# Redesigning a Helical Minibinder Against Ribosomal Protein uS15

The target was bacterial small ribosomal subunit protein uS15, a helical protein that binds ribosomal RNA and is rich in lysine and arginine.

Target sequence: MLTQEAKSEIIAKYAVHEGDTGSPEVQIAVLTARIAYLTEHLKEHKKDHHSRRGLLKMVGHRRRLLSYLYKKDIERYRSIIAKLNLRK

The starting design was a helical minibinder of 93 residues, with many aspartates and clusters of large hydrophobic residues.

Starting design: DEAAEAQRLLEIFAKKSKGNPKKARLAYYLRRFYNVVMSGDPSDEDDEEADYYYDRALDIFLDDDDDDDDDDFDDLFDDFFDLLLDIMISAAQ

A model of the two together, with the target as the first chain:
Amino acid sequence: MLTQEAKSEIIAKYAVHEGDTGSPEVQIAVLTARIAYLTEHLKEHKKDHHSRRGLLKMVGHRRRLLSYLYKKDIERYRSIIAKLNLRK
Amino acid sequence: DEAAEAQRLLEIFAKKSKGNPKKARLAYYLRRFYNVVMSGDPSDEDDEEADYYYDRALDIFLDDDDDDDDDDFDDLFDDFFDLLLDIMISAAQ
């Protein structure tokens, strides 16, 4: 589970400007941490289909944000991919 | 190639579902779900459509009145979603 403190640290680390809580980069970073948590959760709870549905939704949401950055600003896309080690 | 393997698993679903209308519906919904999720330009409407197909497939999979206890079919279901999640998690354009 992602704690409030851990979420705040992620927001601060990936913020594009001071006070940033909602940029694509911040949203992708928070989603990535939540995805990692649910992925580990499902390894021990393989039949938790409710959590699997939630995981699929979060991965889809992150894909949309990444697609947006790819189309809008390829350098920001490349930067967040590298920072989060999302490619291979 | 993970995408090619996922499509191969969907083909196996279709083959194993022959003669069983319940399994055929499951294979149909899995194919539809895969097609929506793997589209190159996903939208909010696409997310709602994917949720619908997932829910339909899951309802069929969890139905306990099935006389045909096919462990290979259940394993295939789990393997497919594990592979699909790996593809979606690692997918960057």
């Amino acid at each position: 589970m992602l704690t409030q403190e851990a979420k705040s640290e992620i927001i601060a680390k990936y913020a594009v400007h001071e006070g940033d809580t909602g940029s694509p980069e911040v949203q992708i970073a928070v989603l990535t941490a939540r995805i990692a948590y649910l992925t580990e959760h499902l390894k021990e709870h393989k039949k938790d289909h409710h959590s699997r549905r939630g995981l699929l939704k979060m991965v889809g949401h992150r894909r949309r944000l990444l697609s947006y950055l790819y189309k809008k600003d390829i350098e920001r896309y490349r930067s967040i991919i590298a920072k989060l080690n999302l490619r291979k | 190639d993970e995408a090619a393997e996922a499509q191969r698993l969907l083909e196996i679903f279709a083959k194993k579902s022959k003669g069983n209308p319940k399994k055929a519906r499951l294979a149909y919904y899995l194919r539809r779900f895969y097609n929506v999720v793997m589209s190159g330009d996903p939208s909010d409407e696409d997310d709602e459509e994917a949720d619908y197909y997932y829910d339909r497939a899951l309802d069929i999979f969890l139905d306990d009145d099935d006389d045909d206890d096919d462990d290979d079919f259940d394993d295939l279901f789990d393997d497919f979603f594990d592979l699909l999640l790996d593809i979606m998690i690692s997918a960057a354009q």

Opposite charges offered a plausible source of attraction, but the model could not settle on how this binder sat against uS15, so no starting contact can be described with confidence. Poses and rankings alike were computed, not measured: the effects below are what a structure prediction model expects, and real binding may differ. Each trial altered the best design so far, called the parent.

## Trial 1: Positions 51 and 88

Aspartate 51 to valine, in the binder's third helix, was combined with methionine 88 to phenylalanine, in its fourth. The pair ranked level with the parent, which was kept. One substitution removed a negative charge and the other replaced a flexible side chain with an aromatic ring. Neither residue had a reliable placement before or after, so contacts cannot explain the result.

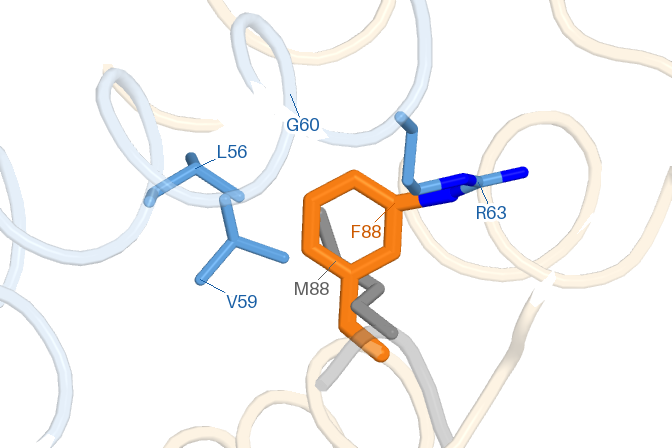
Binder methionine 88 to phenylalanine, with the old side chain in gray, the new one in orange, and target residues Leu56, Val59, Gly60 and Arg63 in blue. Throughout, dashed lines are the polar contacts of just the one model drawn; the text goes by what most predictions agree on, which may be fewer bonds.

## Trial 2: Positions 81 and 85

Phenylalanine 81 to leucine and leucine 85 to tyrosine, both in the fourth helix, brought no predicted change, and the parent stayed. Together they moved an aromatic ring from one position to the other, adding a polar hydroxyl at 85. The binder's position on uS15 remained uncertain, leaving no contacts to compare.

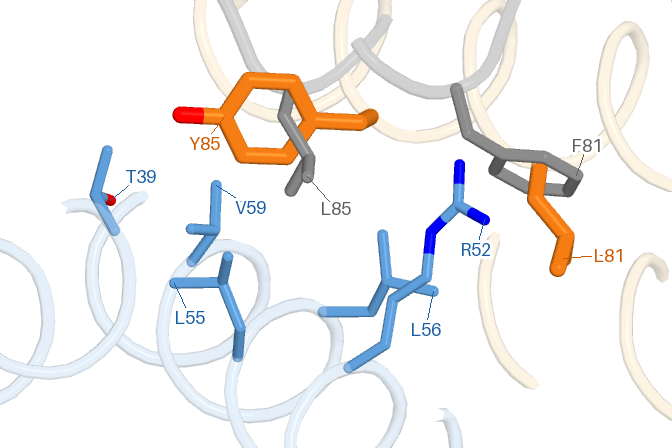
Binder phenylalanine 81 to leucine and leucine 85 to tyrosine, shown with target residues Thr39, Arg52, Leu55, Leu56 and Val59.

## Trial 3: Positions 51, 52 and 78

Aspartate 51 to valine returned, now with tyrosine 52 to glycine beside it in the third helix and aspartate 78 to serine in the fourth. This set also ranked about even with the parent and was not carried forward. It removed two negative charges and a large aromatic side chain, but no dependable interface emerged from which to judge any of them.

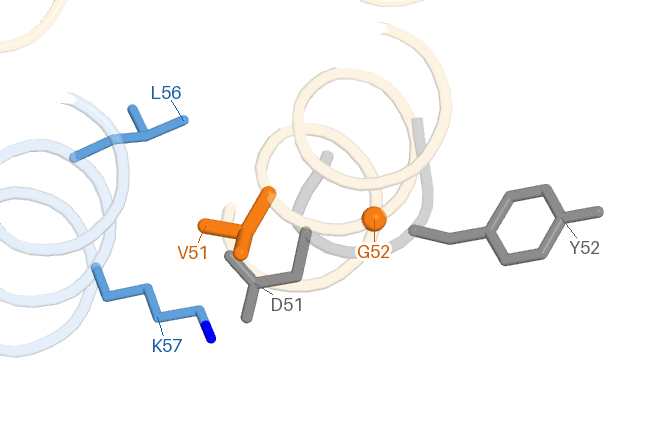
Binder aspartate 51 to valine and tyrosine 52 to glycine, with the old binder laid onto the new pose near target residues Leu56 and Lys57.

## Trial 4: Position 85

Leucine 85 to phenylalanine, tested alone, neither gained nor lost in predicted rank, so leucine remained. The substitution kept the side chain hydrophobic while making it larger and aromatic. With both versions poorly placed, the model gave no view of what either side chain did at the interface.

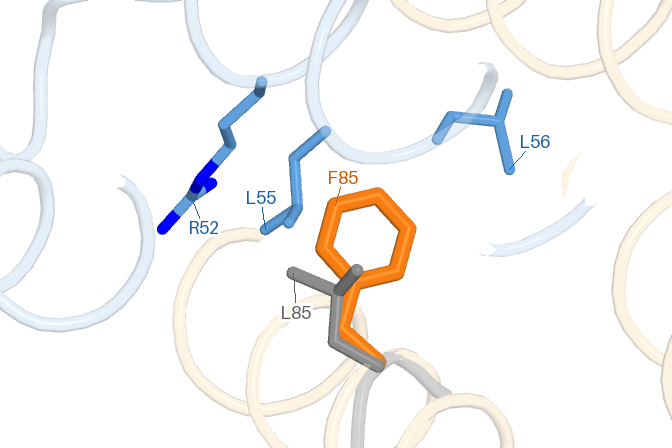
Binder leucine 85 to phenylalanine, shown with target residues Arg52, Leu55 and Leu56.

## Trial 5: Positions 62 and 93

Leucine 62 to phenylalanine, in the third helix, was paired with glutamine 93 to isoleucine, at the end of the chain. The ranking was essentially unchanged, and the parent was retained. Both substitutions added hydrophobic surface, yet neither residue had a trustworthy contact with uS15 before or after.

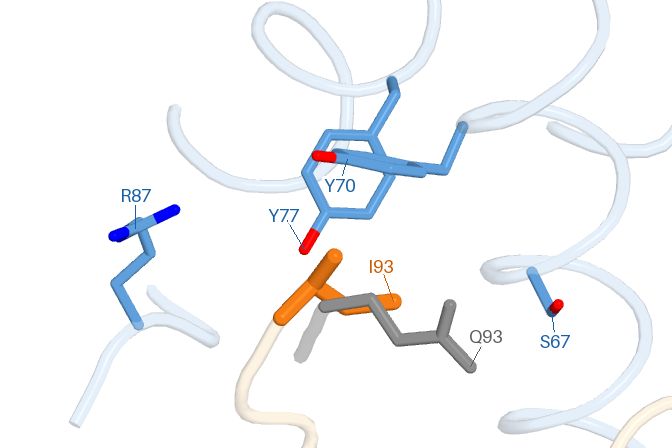
Binder glutamine 93 to isoleucine, shown with target residues Ser67, Tyr70, Tyr77 and Arg87.

## Trial 6: Positions 62 and 85

Leucine 62 to threonine and leucine 85 to tyrosine ranked on a par with the parent, which again stood. Each replaced a purely hydrophobic side chain with one carrying a hydroxyl. As the pose was still unresolved, the result says little about whether uS15 tolerates that polarity.

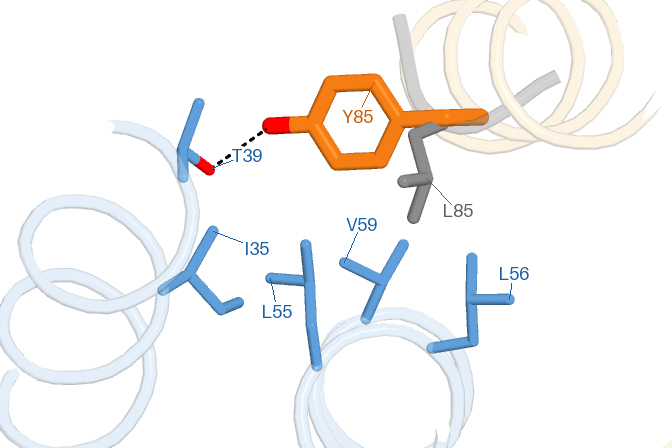
Binder leucine 85 to tyrosine, shown with target residues Ile35, Thr39, Leu55, Leu56 and Val59.

## Trial 7: Positions 51, 58 and 92

Aspartate 51 to valine, leucine 58 to valine and alanine 92 to serine together gave a large predicted gain, and the triple variant became the new parent. The binder now had a confident place on uS15. Val51 lay against the target's Arg53, Leu56 and Lys57, Val58 rested on His49, and Ser92 made only faint contact with Leu66, Leu86 and Arg87. Val51 may suit the hydrophobic Leu56, but the same valine had changed nothing in two earlier combinations. The trial cannot divide the credit among its three substitutions.

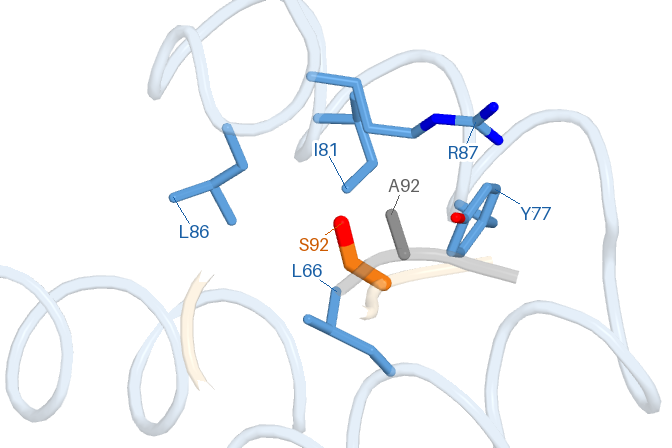
Binder alanine 92 to serine, shown with target residues Leu66, Tyr77, Ile81, Leu86 and Arg87.

## Trial 8: Position 44

Aspartate 44 to glutamate, at the start of the third helix, ranked better and became the parent. The aspartate had touched the target's Arg64 and formed a salt bridge with it. The glutamate kept the contact but not the modelled salt bridge. Its negative charge still suits an arginine neighbor, though the listed contacts do not explain why it should outrank aspartate.

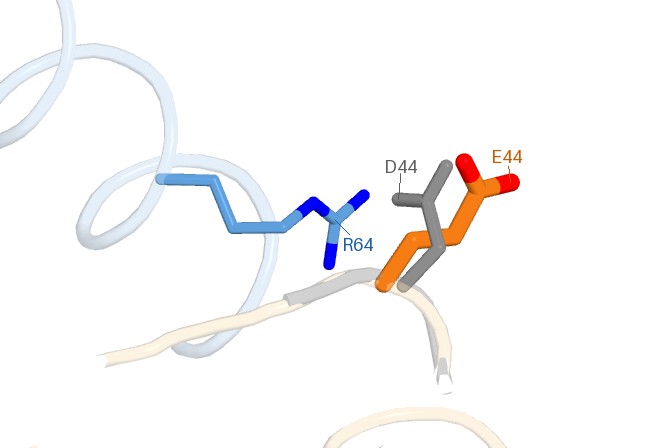
Binder aspartate 44 to glutamate, shown with target residue Arg64.

## Trial 9: Positions 54, 71 and 91

Tyrosine 54 to leucine, aspartate 71 to glutamate and alanine 91 to leucine produced a large predicted loss, so the parent remained. Tyr54 had hydrogen-bonded through its side chain to the backbone of the target's His49 and had lain against Arg52, Arg53 and Leu56. Leu54 kept only Arg53 and Leu56. Residue 71 had no steady contact in either form, while Leu91 gained one with Arg63.

Elsewhere, Val51 lost Leu56, Asp79 lost its salt bridge with Lys46, and Leu85 lost Arg52. Leucine cannot replace tyrosine's side-chain hydrogen bond, a likely part of the cost, but the three effects were not separated.

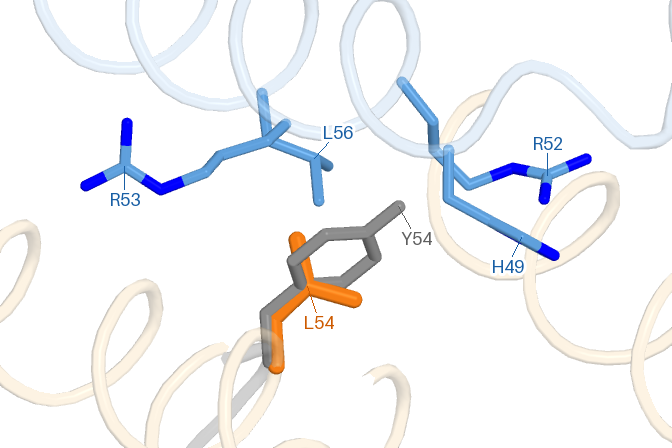
Binder tyrosine 54 to leucine, shown with target residues His49, Arg52, Arg53 and Leu56.

## Trial 10: Positions 44 and 79

Glutamate 44 to asparagine and aspartate 79 to serine ranked far worse than the parent, which was kept. Glu44 had rested on the target's Arg64, but Asn44 made only marginal contact. Asp79 had formed a salt bridge with Lys46, and Ser79 had no steady partner. Pro42 also lost Arg63, and Asp78 lost its salt bridge with Arg52. Removing two negative charges facing a basic surface probably hurt, though the share of each is unknown.

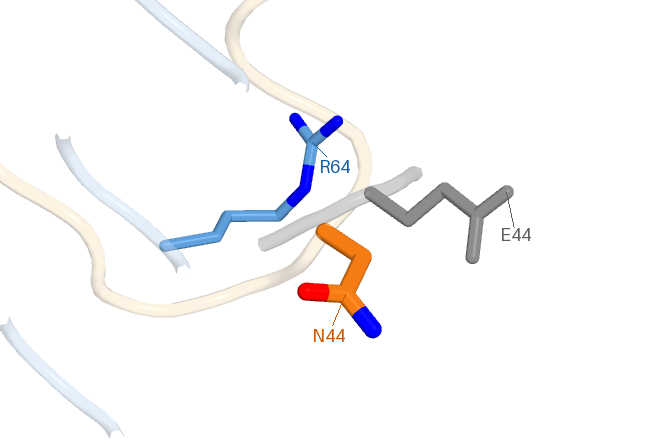
Binder glutamate 44 to asparagine, shown with target residue Arg64.

## Trial 11: Positions 47 and 82

Aspartate 47 to serine, in the third helix, and aspartate 82 to proline, in the fourth, were together expected to reduce affinity greatly, so the parent stayed. Asp47 had touched the target's Gly60 and formed a salt bridge with Arg64, while Asp82 had bridged Lys46 and Arg52. The variant lost its confident placement altogether. Two acids were gone, and proline commonly disrupts helices, so either substitution could have contributed.

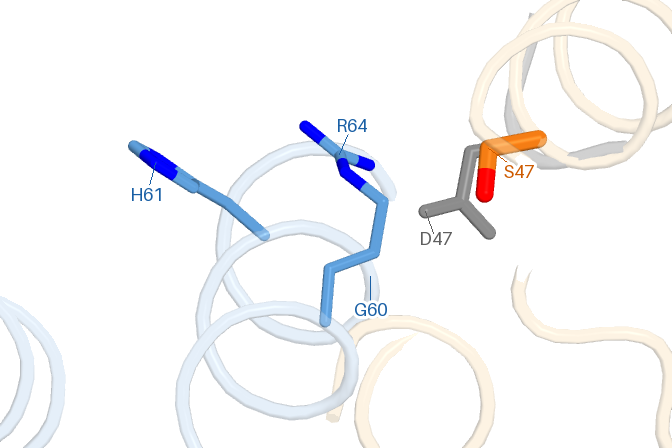
Binder aspartate 47 to serine, with the variant laid onto the earlier design's pose near target residues Gly60, His61 and Arg64.

## Trial 12: Position 42

Proline 42 to isoleucine, in the loop before the third helix, ranked about the same, and proline was retained. Pro42 had lain against the target's Arg63 and Arg64. Ile42 kept both and added Ser67, while the binder's Gln93 gained contact with Arg87. These extra contacts brought no predicted advantage, and the model offers no clear reason.

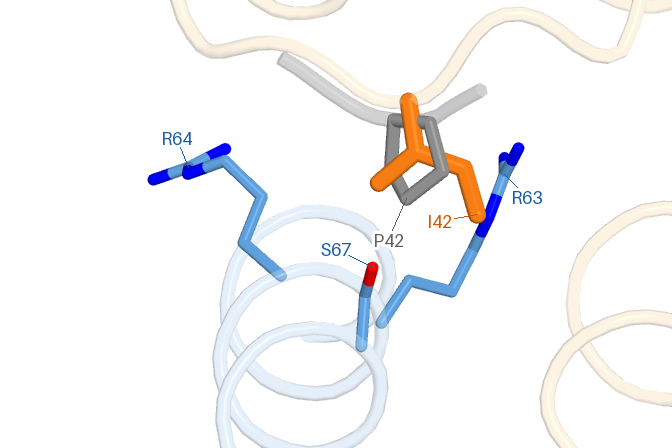
Binder proline 42 to isoleucine, shown with target residues Arg63, Arg64 and Ser67.

## Trial 13: Positions 82 and 89

Aspartate 82 to glycine and isoleucine 89 to methionine, both in the fourth helix, ranked better as a pair and became the parent. Gly82 gave up the salt bridges with the target's Lys46 and Arg52. Met89 kept the contacts with Ile35 and Val59, added Leu55, and gained a hydrogen bond from its backbone to Arg62. A backbone-to-backbone hydrogen bond also appeared between the binder's Ala91 and the target's Arg87. Methionine's long, hydrophobic side chain plausibly suited this patch, but the pair was never split.

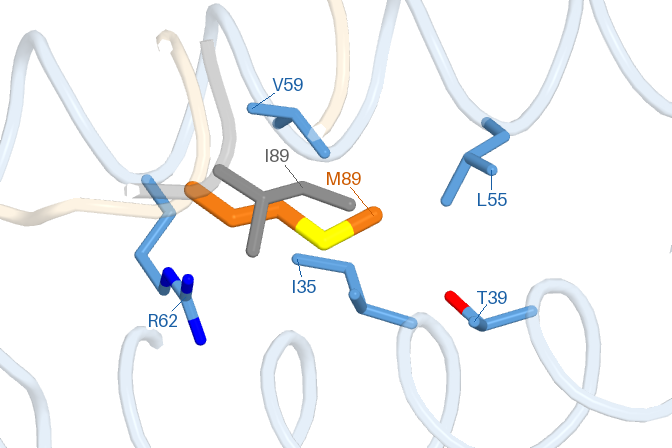
Binder isoleucine 89 to methionine, shown with target residues Ile35, Thr39, Leu55, Val59 and Arg62.

## Trial 14: Position 88

Methionine 88 to phenylalanine, now tested alone, brought a large predicted loss, and the parent held. Phe88 kept Met88's contacts with the target's Leu56, Val59 and Arg63 and even added Gly60. The losses lay elsewhere: Asp47 no longer touched Arg64, and Met89 lost Ile35 and Leu55. The bulkier, more rigid ring may have disturbed the surrounding fit.

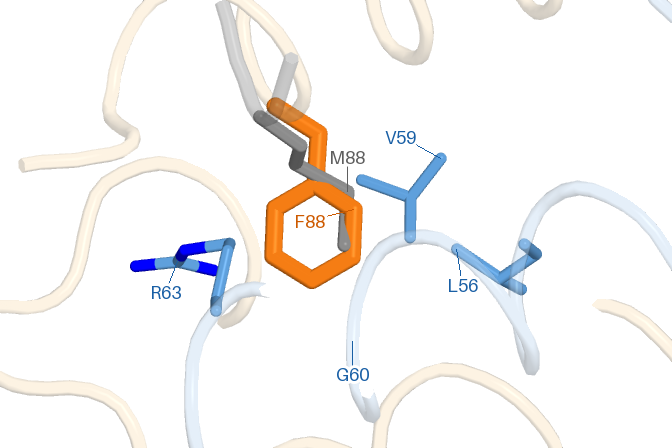
Binder methionine 88 to phenylalanine, shown with target residues Leu56, Val59, Gly60 and Arg63.

## Trial 15: Position 91

Alanine 91 to glutamine, near the end of the chain, ranked worse, leaving the parent in place. Ala91's backbone hydrogen bond with the backbone of the target's Arg87 disappeared, and Gln91 formed a hydrogen bond to Arg63 instead. Asp41 also lost its salt bridge with Lys71. The new polar contact apparently did not repay those losses.

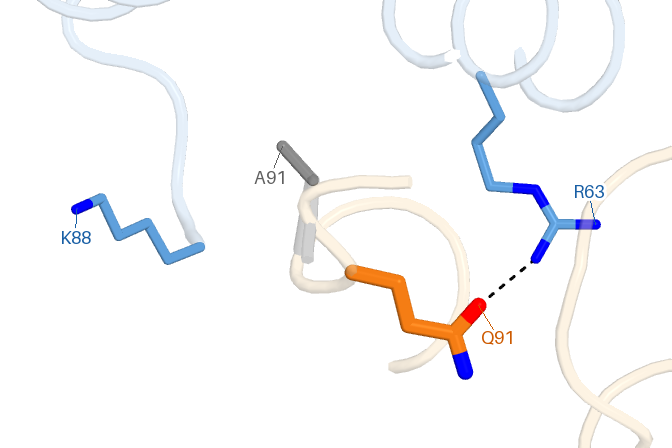
Binder alanine 91 to glutamine, with the old binder laid onto the new pose near target residues Arg63 and Lys88.

## Trial 16: Position 61

Phenylalanine 61 to tyrosine, in the third helix, made no real difference to the ranking, so phenylalanine stayed. Both rings rested on the target's His49, and the tyrosine added a hydrogen bond to Lys47. That polar contact brought no predicted benefit, which the contacts alone do not explain.

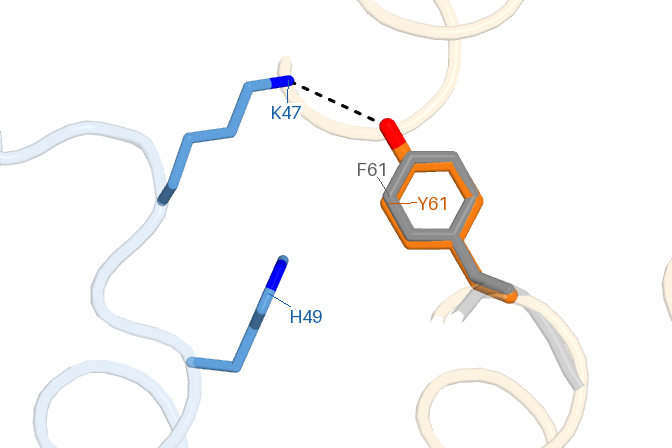
Binder phenylalanine 61 to tyrosine, shown with target residues Lys47 and His49.

## The Final Design

The best design was the parent from Trial 13. It carried valine at 51 and 58, serine at 92, glutamate at 44, glycine at 82 and methionine at 89, and it ranked far better than the starting design, with a confident predicted interface.

Final design: DEAAEAQRLLEIFAKKSKGNPKKARLAYYLRRFYNVVMSGDPSEEDDEEAVYYYDRAVDIFLDDDDDDDDDDFDDLFDDFFGLLLDIMMSASQ

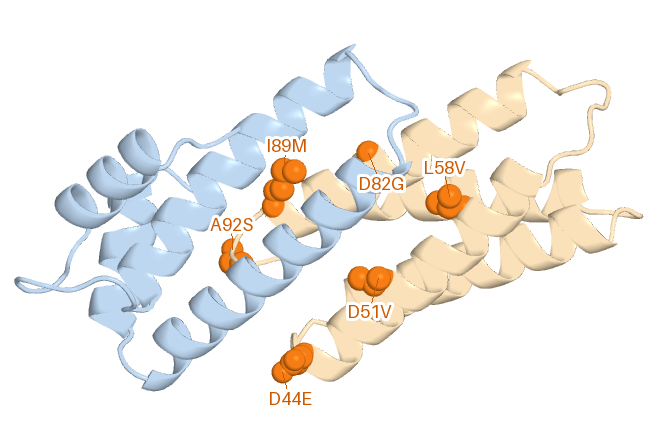
The whole final complex, with uS15 in pale blue, the binder in pale orange, and side chains that differ from the starting design shown as orange spheres.

## What This Target Wants From a Binder

The predictions favor a binder that pairs acidic side chains with the basic surface of uS15 and sets hydrophobic ones against its exposed nonpolar patches. In the final model, binder Asp41, Asp47, Asp55 and Asp78 form salt bridges with target Lys71, Arg64, Arg53, and Lys47 and Arg52, respectively. Glu44 rests on Arg64. Keeping acids at 44 and 47 looks prudent, although their replacements were tested only alongside other substitutions. Not every acid seems essential: glycine at 82 was part of an improved pair, while proline there was part of a variant that lost its placement.

Hydrophobic side chains matter most where the fourth helix meets Ile35, Leu55, Leu56 and Val59. Leu85, Met88 and Met89 fill that role. Position 88 gives the clearest lesson, because phenylalanine alone ranked far worse there than flexible methionine. Methionine at 89 is favored more cautiously, since it arrived together with glycine 82.

Around His49, the model uses Val58, Phe61, Leu62 and Phe77, and position 61 accepts either phenylalanine or tyrosine. Tyrosine at 54 adds a side-chain hydrogen bond to the His49 backbone and is worth keeping, though its loss was never tested alone. Proline and isoleucine appear interchangeable at 42. At 91, small alanine is favored over glutamine.

The predictions therefore advise against stripping away several acids at once, placing proline within the fourth helix, or judging a substitution only by the contacts it adds. Phenylalanine 88 and glutamine 91 each gained a contact and still ranked lower.